# Editing a minibinder against a clostridial exonuclease domain protein

The target is an exonuclease domain-containing protein from Clostridia.

Target sequence: MDTIILDMEWNQPFSKKRMVKSPVCLTGEIIQIGVVKLDKNYCIVDTFKIMITPQYYTKMHKKVSDLTKITTEELQYGFSFPAALKYFRAWCGKEFIFLTWGTDDITTLHANLELHGLDSAWIPESYDIQPIFDEQITKEKRQVSLSDAAKK

Starting binder sequence: SSRRRRARSLSSRLGLPRWELVAPLFYARLIMMEWKAVDRVRDPAARRRVRRAGRRLVREAQRLSERYNSASPDQRARILGQFLDLFAEFARL

Folding the sequences together gives this model.
């Protein structure tokens, strides 16, 4: 069984009035998937990254572009979401779990799959690792700002 | 998902106690931070410097992760401190 660290970027609507609400309330439209695969010894065995051209939020929101440095022009060179997911799923393989920082990545992935009418049953057990870090930081004598680093 | 009855804990799913997971998870997080830091720099010379520095930190994190599970309790506390120092160093890139 492989462990896959998942981190995505998504664009957002300019306002609530511009938010897609059917078939799903689309708070974020995925524009990049980044993943690292770890073996049973937690060594890196592969990485994968793919850009995705959004269908609805086609111009970068300023907050997102400031954070990610992804430009509206760069979005034009991405794959469609269905094509990107085909490549991503093939890369993941058959037996794996997802680890994420927070729960938004998995929630956003489900929403984008539903938006495109794509099956989500392939999504494995997924775990938010931030509480694990928070627990261990409490046990460590030194204070640490891992939560701040996660927000960067 | 809301359709799940009960999910296995990460420890149960991996067959590892929670303390053994900490170092691999720190290592994995640093990999993600390295990607983001490099992607955010557009100047070619600055990007090469950030990539080089980030790769050094990731290699050090990998070595710490490999030693963590066989380490004594005192050594594990020290290794966690070294991971935290790497996080701080990387945030300054």
């Amino acid at each position: 069984m492989d462990t896959i660290i998942l981190d995505m970027e998504w664009n957002q609507p300019f306002s609530k009035k511009r938010m897609v609400k059917s078939p799903v309330c689309l708070t974020g439209e995925i524009i990049q998937i980044g993943v690292v695969k770890l073996d049973k010894n937690y060594c890196i065995v592969d990485t994968f990254k793919i850009m995705i051209t959004p269908q609805y939020y086609t111009k970068m929101h300023k907050k997102v572009s400031d954070l990610t440095k992804i430009t509206t022009e760069e979005l034009q060179y991405g794959f469609s979401f269905p094509a990107a997911l085909k490549y991503f799923r093939a890369w993941c393989g058959k037996e794996f779990i997802f680890l994420t920082w927070g729960t938004d990545d998995i929630t956003t992935l489900h929403a984008n799959l539903e938006l495109h009418g794509l099956d989500s049953a392939w999504i494995p057990e997924s775990y938010d690792i931030q509480p694990i870090f928070d627990e261990q930081i409490t046990k460590e004598k030194r204070q640490v700002s891992l939560s701040d680093a996660a927000k960067k | 998902s809301s359709r799940r009855r009960r999910a296995r804990s990460l420890s149960s799913r991996l067959g590892l106690p929670r303390w053994e997971l900490v170092a691999p998870l720190f290592y994995a997080r640093l990999i993600m931070m390295e990607w983001k830091a490099v992607d955010r720099v557009r100047d070619p010379a600055a990007r090469r410097r950030v990539r080089r520095a980030g790769r050094r930190l990731v290699r050090e994190a990998q070595r710490l992760s490999e030693r963590y599970n066989s380490a004594s309790p005192d050594q594990r506390a020290r290794i966690l401190g070294q991971f935290l120092d790497l996080f701080a160093e990387f945030a300054r890139l």

All structures and outcomes here are computed predictions, with nothing measured in a lab.

## 1. Ser9Ala and Tyr27Lys

The binder's loop residue Ser9 grazes target Tyr127, and Tyr27 in helix 2 rests on target Ile44. Does predicted binding go up, go down or stay flat with Ser9Ala and Tyr27Lys?

It stays flat, so the starting design remains the current lead. Both new residues keep the same partners, suggesting that lysine's hydrocarbon stem can replace an aromatic ring against Ile44.

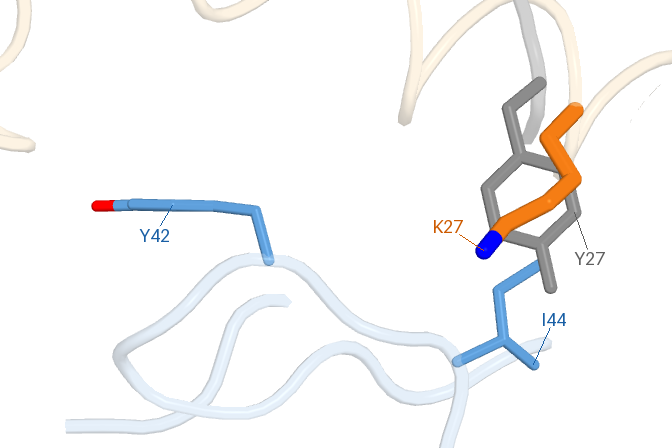
Tyr27Lys near target Tyr42 and Ile44, with the old side chain gray, the new one orange and target residues blue. The close-ups each come from a single predicted structure, whose polar contacts are dashed; the discussion ignores those that don't recur across predictions.

## 2. Leu16Phe and Arg42Met

In the binder's loops, Leu16 touches target Tyr42, and Arg42 forms a salt bridge with target Glu74. Do Leu16Phe and Arg42Met improve or worsen predicted binding?

They worsen it greatly, leaving no reliable placement for the binder. Methionine cannot keep the salt bridge and phenylalanine may crowd the tyrosine, so either edit could be responsible.

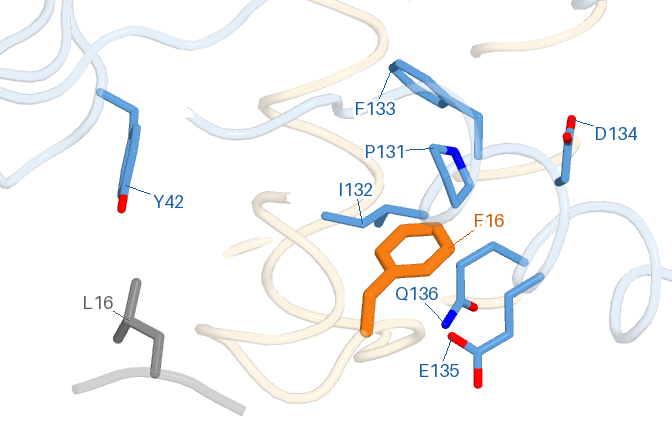
Leu16Phe, overlaid on the earlier design's pose, with target Tyr42, Ile132 and Glu135.

## 3. Arg8Gly and Ala77Tyr

Binder loop residue Arg8 makes a backbone hydrogen bond to target Tyr127, while Ala77 in helix 4 just reaches target Glu140. Is the Arg8Gly and Ala77Tyr mutant predicted to bind more tightly or more loosely than the current lead?

Neither; modelled affinity is about the same. Tyr77 lies against Glu140, and Gly8 has no lasting target contact. Both changes may be minor, or they may cancel.

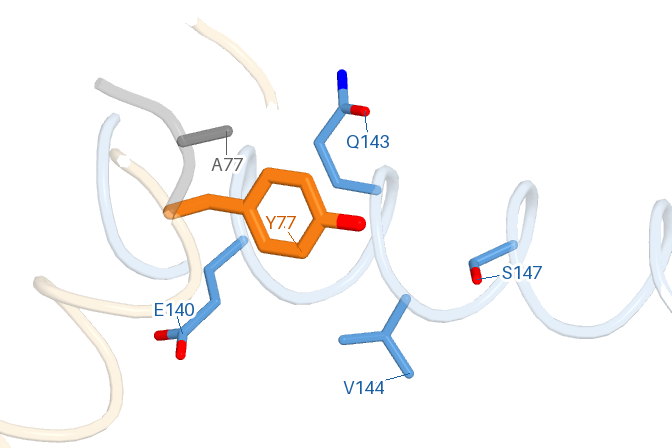
Ala77Tyr with target Glu140, Gln143 and Val144.

## 4. Leu16His and Arg18Lys

Binder Leu16 meets target Tyr42 from a loop, and Arg18 in helix 2 pairs with target Glu135. Are Leu16His and Arg18Lys harmful or helpful to the predicted complex?

They are roughly neutral. Lys18 preserves the positive charge and the salt bridge, while His16 only brushes Tyr42. Close packing at position 16 therefore seems dispensable.

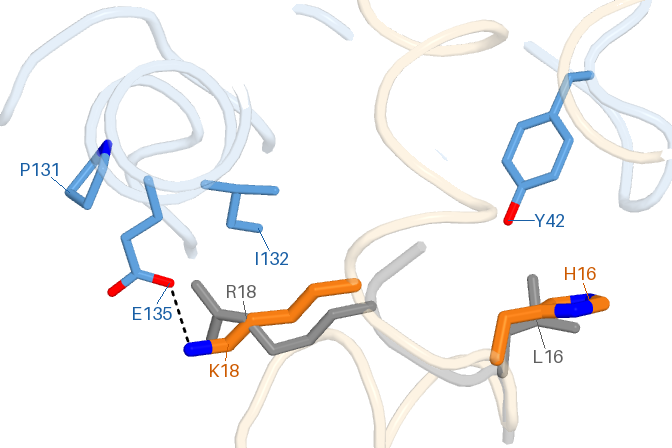
Arg18Lys and Leu16His with target Tyr42, Ile132 and Glu135.

## 5. Leu25Ile and Met32Glu

On binder helix 2, Leu25 nestles among target Ile129, Ile132 and Phe133, and Met32 lies against target Ile5 and Asp7. Are Leu25Ile and Met32Glu likely to hurt the interaction?

Yes, predicted binding falls sharply, and no dependable complex emerges. Glutamate would put a negative charge beside Asp7 and a nonpolar isoleucine, a plausible cause. Ile25, which branches closer to the backbone than leucine, may also fit poorly.

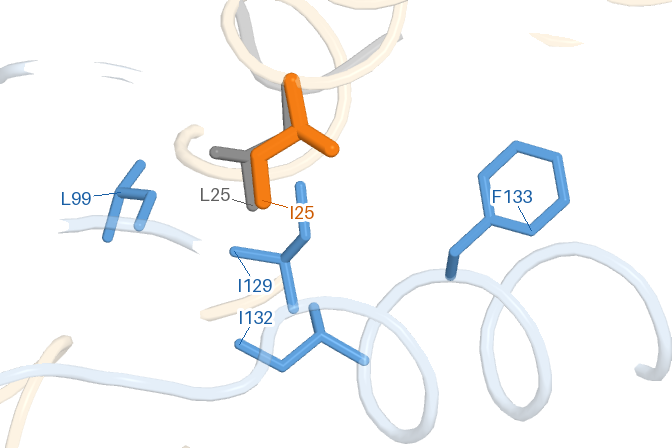
Leu25Ile with target Leu99, Ile129, Ile132 and Phe133.

## 6. Arg18Val and Phe87Tyr

Binder Arg18 in helix 2 bridges to target Glu135, and Phe87 in helix 4 touches target Leu146. Do Arg18Val and Phe87Tyr send predicted binding up, send it down or leave it flat?

They leave it flat. Val18 trades the salt bridge for nonpolar contact with target Ile132, and Tyr87 finds no regular partner. Neither original contact appears essential.

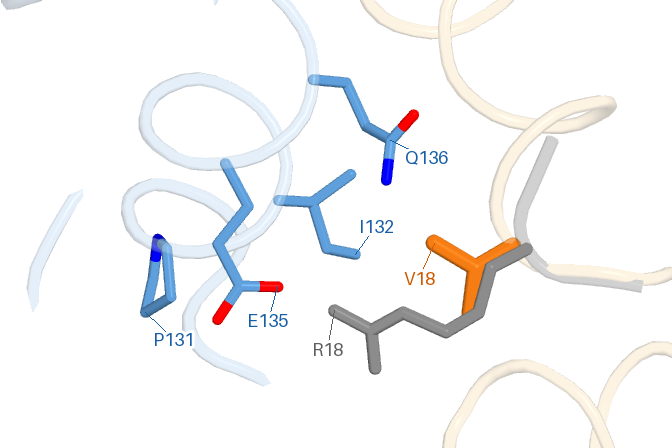
Arg18Val with target Ile132 and Glu135.

## 7. Leu10Ile and Val22Leu

Leu10 in binder helix 1 sits against target Leu99 and Tyr127, and Val22 in helix 2 against target Gln136. Do Leu10Ile and Val22Leu improve or worsen modelled binding?

Neither; the pair looks neutral. Ile10 keeps Tyr127 but loses Leu99, and Leu22 still meets Gln136. These sites seem to tolerate modest changes in hydrophobic shape.

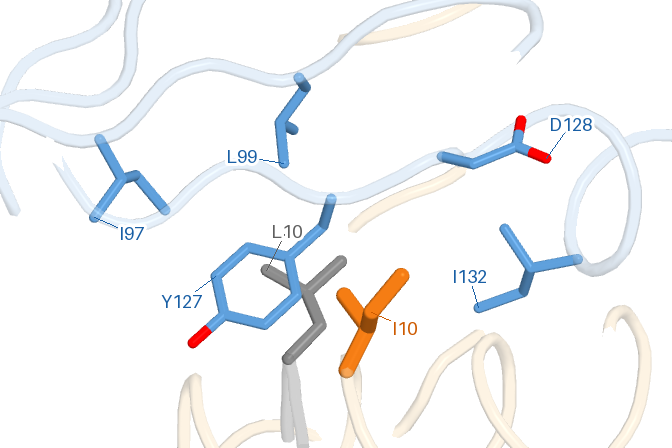
Leu10Ile with target Leu99, Tyr127 and Ile132.

## 8. Arg13Glu and Phe87Tyr

Arg13 in binder helix 1 touches target Met1, Ile97 and Tyr127 and forms a salt bridge with Glu125. Binder Phe87 in helix 4 meets target Leu146. With Arg13Glu and Phe87Tyr, is binding expected to be tighter or looser?

Neither; expected affinity roughly matches the current lead. The binder shifts, Glu13 packs against and hydrogen bonds to Tyr127, and Tyr87 again lacks a stable contact. The new arrangement may offset the lost salt bridge.

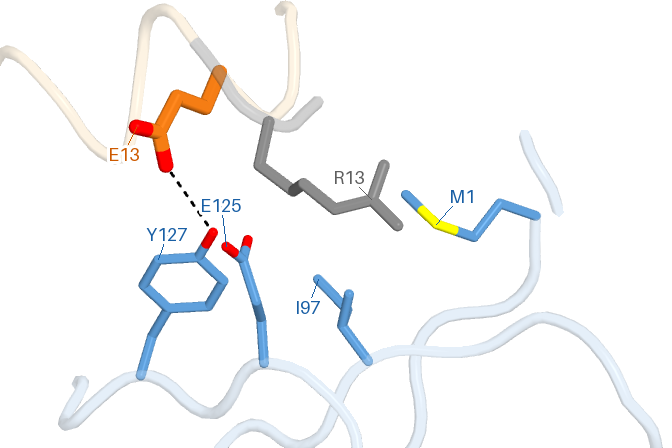
Arg13Glu with target Met1, Ile97, Glu125 and Tyr127.

## 9. Trp35Ile and Arg42Lys

Trp35 in binder helix 2 covers the target's strand residues Gly34, Val35, Val36, Thr47 and Lys49. Binder loop residue Arg42 pairs with target Glu74. Are Trp35Ile and Arg42Lys harmful or helpful?

They are harmful to predicted binding. The binder shifts, and Ile35 reaches only Thr47. Because Lys42 keeps the salt bridge, the likelier cause is losing tryptophan's broad ring, which suits the open surface over a glycine.

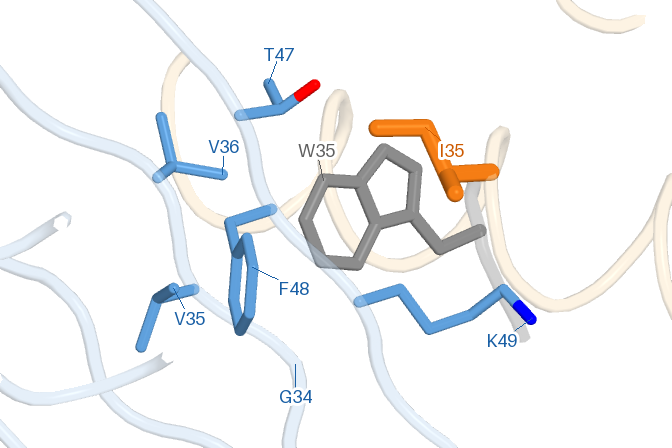
Trp35Ile with target Gly34, Val35, Val36, Thr47 and Lys49.

## 10. Ala77Glu and Leu80Tyr

In binder helix 4, Ala77 skims target Glu140 and Leu80 leans on it. Are Ala77Glu and Leu80Tyr likely to hurt the interaction?

No, predicted binding stays about the same. Tyr80 contacts target Gln136 and Glu140 and hydrogen bonds to the backbone of Gln136 and Ile137, while binder Glu77 makes only glancing contacts. The new hydrogen bonds may merely replace those made with water.

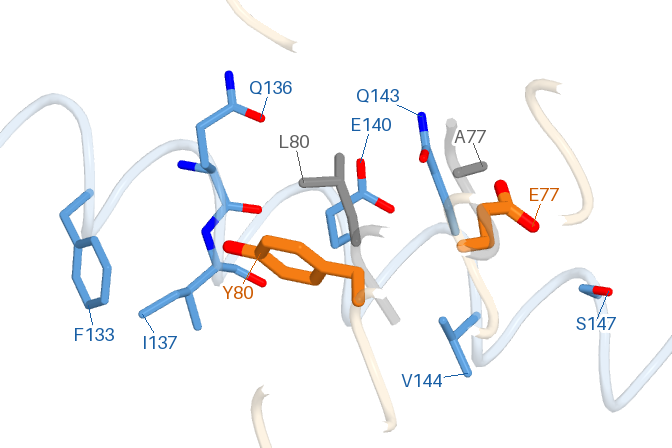
Leu80Tyr and Ala77Glu with target Gln136, Ile137, Glu140 and Gln143.

## 11. Trp35Ile and Arg40Trp

On binder helix 2, Trp35 spans the target's strands around Gly34, while Arg40 hydrogen bonds to the backbone of target Leu67 and touches Lys69. Is predicted binding up, down or flat with Trp35Ile and Arg40Trp?

It is far down, and the binder's position becomes uncertain. The drop exceeds that of the earlier Trp35Ile mutant, so a rigid, uncharged ring at position 40 probably adds damage.

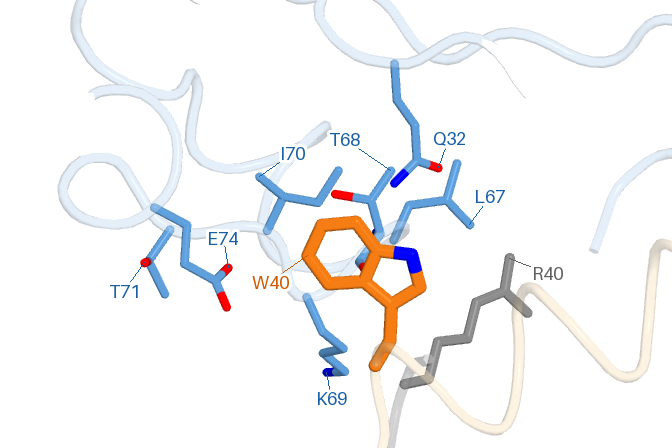
Arg40Trp, overlaid on the earlier design's pose, with target Leu67 and Lys69.

## 12. Arg13Asn and Lys36Leu

Binder Arg13 in helix 1 and Lys36 in helix 2 form salt bridges with target Glu125 and Asp7, respectively. Do Arg13Asn and Lys36Leu improve or worsen computed binding?

They worsen it severely, with no trustworthy bound arrangement. Since position 13 tolerates glutamate in mutant 8, suspicion falls on Lys36Leu, which would deprive Asp7 of a positive partner.

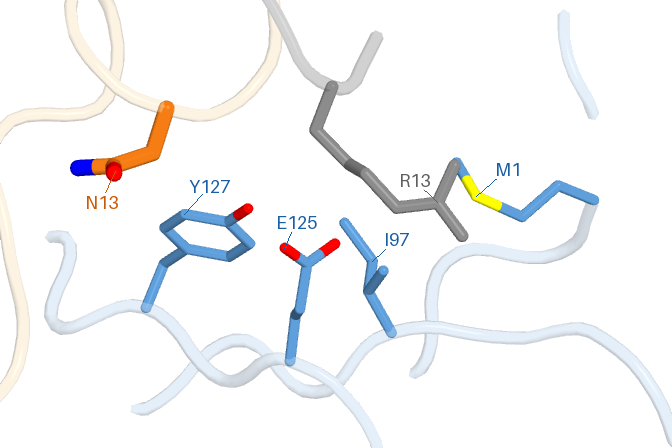
Arg13Asn, overlaid on the earlier design's pose, with target Glu125 and Tyr127.

## 13. Ser2Arg and Gln82Arg

Neither binder Ser2, in a loop, nor Gln82, in helix 4, consistently touches the target. Do Ser2Arg and Gln82Arg make predicted binding tighter or looser?

They make it tighter, and this mutant becomes the current lead. Neither arginine gains a steady partner, although binder Leu21 now meets target Tyr42. Direct contacts at the edited sites do not explain the gain.

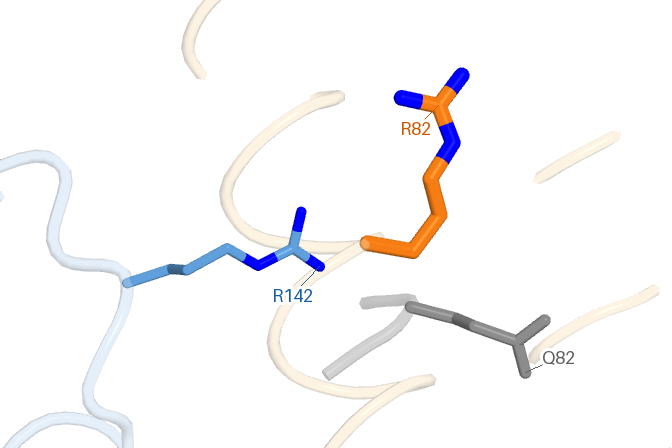
Gln82Arg with target Arg142.

## 14. Leu21Ile and Arg82Gln

Leu21 in binder helix 2 rests on target Tyr42, while Arg82 in helix 4 has no settled contact. Are Leu21Ile and Arg82Gln harmful or helpful to the modelled complex?

They are about neutral, so the current lead keeps Leu21 and Arg82. Ile21 still touches Tyr42. The tolerated reversal hints that Arg82 is not needed for the preceding gain, though the accompanying edit prevents a clean test.

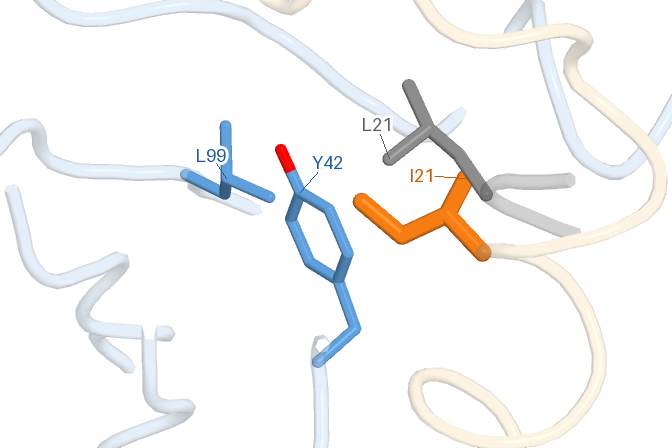
Leu21Ile with target Tyr42 and Leu99.

## 15. Tyr27Glu and Ala88Arg

Tyr27 in binder helix 2 lies on target Ile44, and Ala88 in helix 4 has no persistent target contact. Are Tyr27Glu and Ala88Arg likely to hurt the interaction?

No, predicted binding improves greatly, and both edits join the current lead. Glu27 still touches Ile44, and Arg88 has no steady partner. Binder Leu14 gains a backbone hydrogen bond to target Tyr42, binder Pro24 moves from that tyrosine to Leu38, and binder Ala28 reaches target Val36. Binder Trp35 loses target Val35 and Val36. This repacking may underlie the gain, but neither edit can be credited alone.

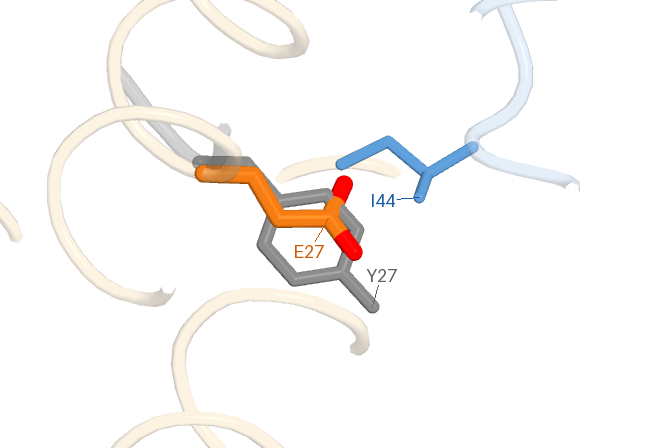
Tyr27Glu with target Ile44.

## 16. Arg8Leu and Arg29Phe

Binder loop residue Arg8 now only grazes target Tyr127, while Arg29 in helix 2 lies against target Trp101. Does predicted binding rise, fall or hold with Arg8Leu and Arg29Phe?

It falls steeply, and the binder cannot be placed reliably. Position 8 tolerates glycine in mutant 3, making Arg29Phe the stronger suspect. Arginine's positive charge may suit the tryptophan ring and nearby target Asp7.

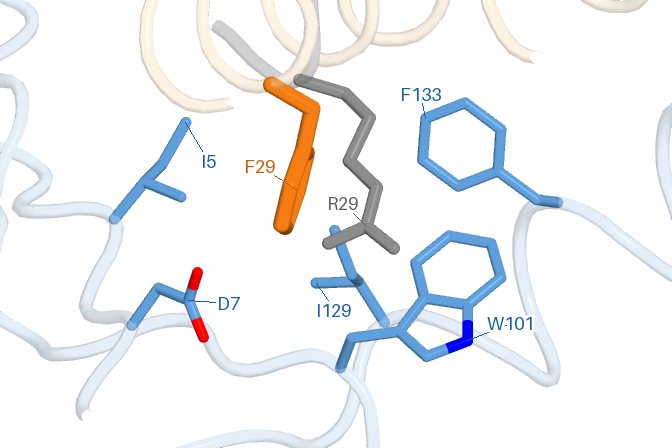
Arg29Phe with target Asp7, Trp101 and Phe133.

## 17. Pro24Ile and Arg29Ile

In binder helix 2, Pro24 contacts target Leu38, and Arg29 contacts target Trp101. Do Pro24Ile and Arg29Ile improve or worsen predicted binding?

They worsen it greatly. Ile24 meets target Tyr42 instead, Ile29 meets target Phe133, and binder Leu14 and Ala28 lose their recently gained contacts. This again suggests a need for Arg29, although replacing proline could also alter how the helix sits.

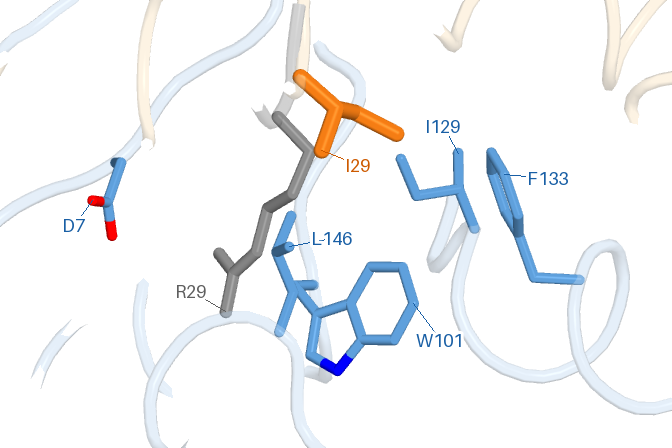
Arg29Ile with target Asp7, Trp101 and Phe133.

## What this target wants from a binder

The best design is mutant 15, which carries Ser2Arg, Tyr27Glu, Gln82Arg and Ala88Arg and is predicted to bind far better than the start.

Final binder sequence: SRRRRRARSLSSRLGLPRWELVAPLFEARLIMMEWKAVDRVRDPAARRRVRRAGRRLVREAQRLSERYNSASPDQRARILGRFLDLFREFARL

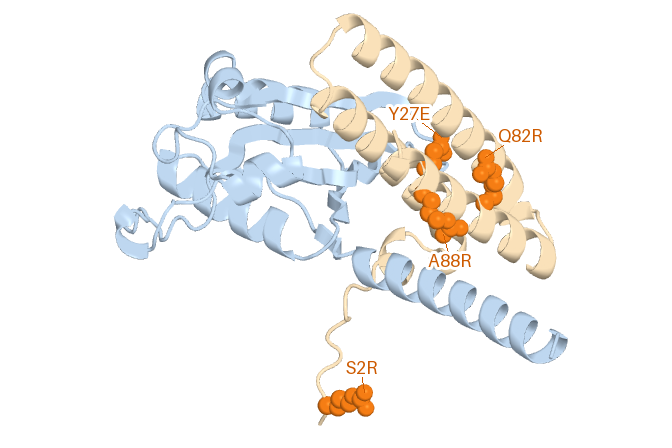
The final complex, with the target pale blue, the binder pale orange and side chains that differ from the start as orange spheres.

The predictions favor an interface built around binder helix 2, though paired edits make each residue's role an inference. Its hydrophobic anchors are Leu25 against target Ile129, Ile132 and Phe133, Met32 against target Ile5, and a broad Trp35 ring over target Gly34. Around them, long positive side chains appear preferred: Arg29 on target Trp101, Lys36 by target Asp7 and Glu9, Arg40 at the target's Lys69 loop, and Arg42 by target Glu74.

The predictions also favor two binder pairs, Glu27 with Arg88 and Arg2 with Arg82, although these arginines make no steady target contact. Binder positions 10, 18, 22, 77, 80 and 87 accept the substitutions tried without clear benefit.

The changes to avoid are those found in mutants with weaker predicted binding, chiefly shrinking Trp35, putting an acid at position 32, and replacing the binder's positive residues at 29, 36, 40 or 42 with hydrophobic ones.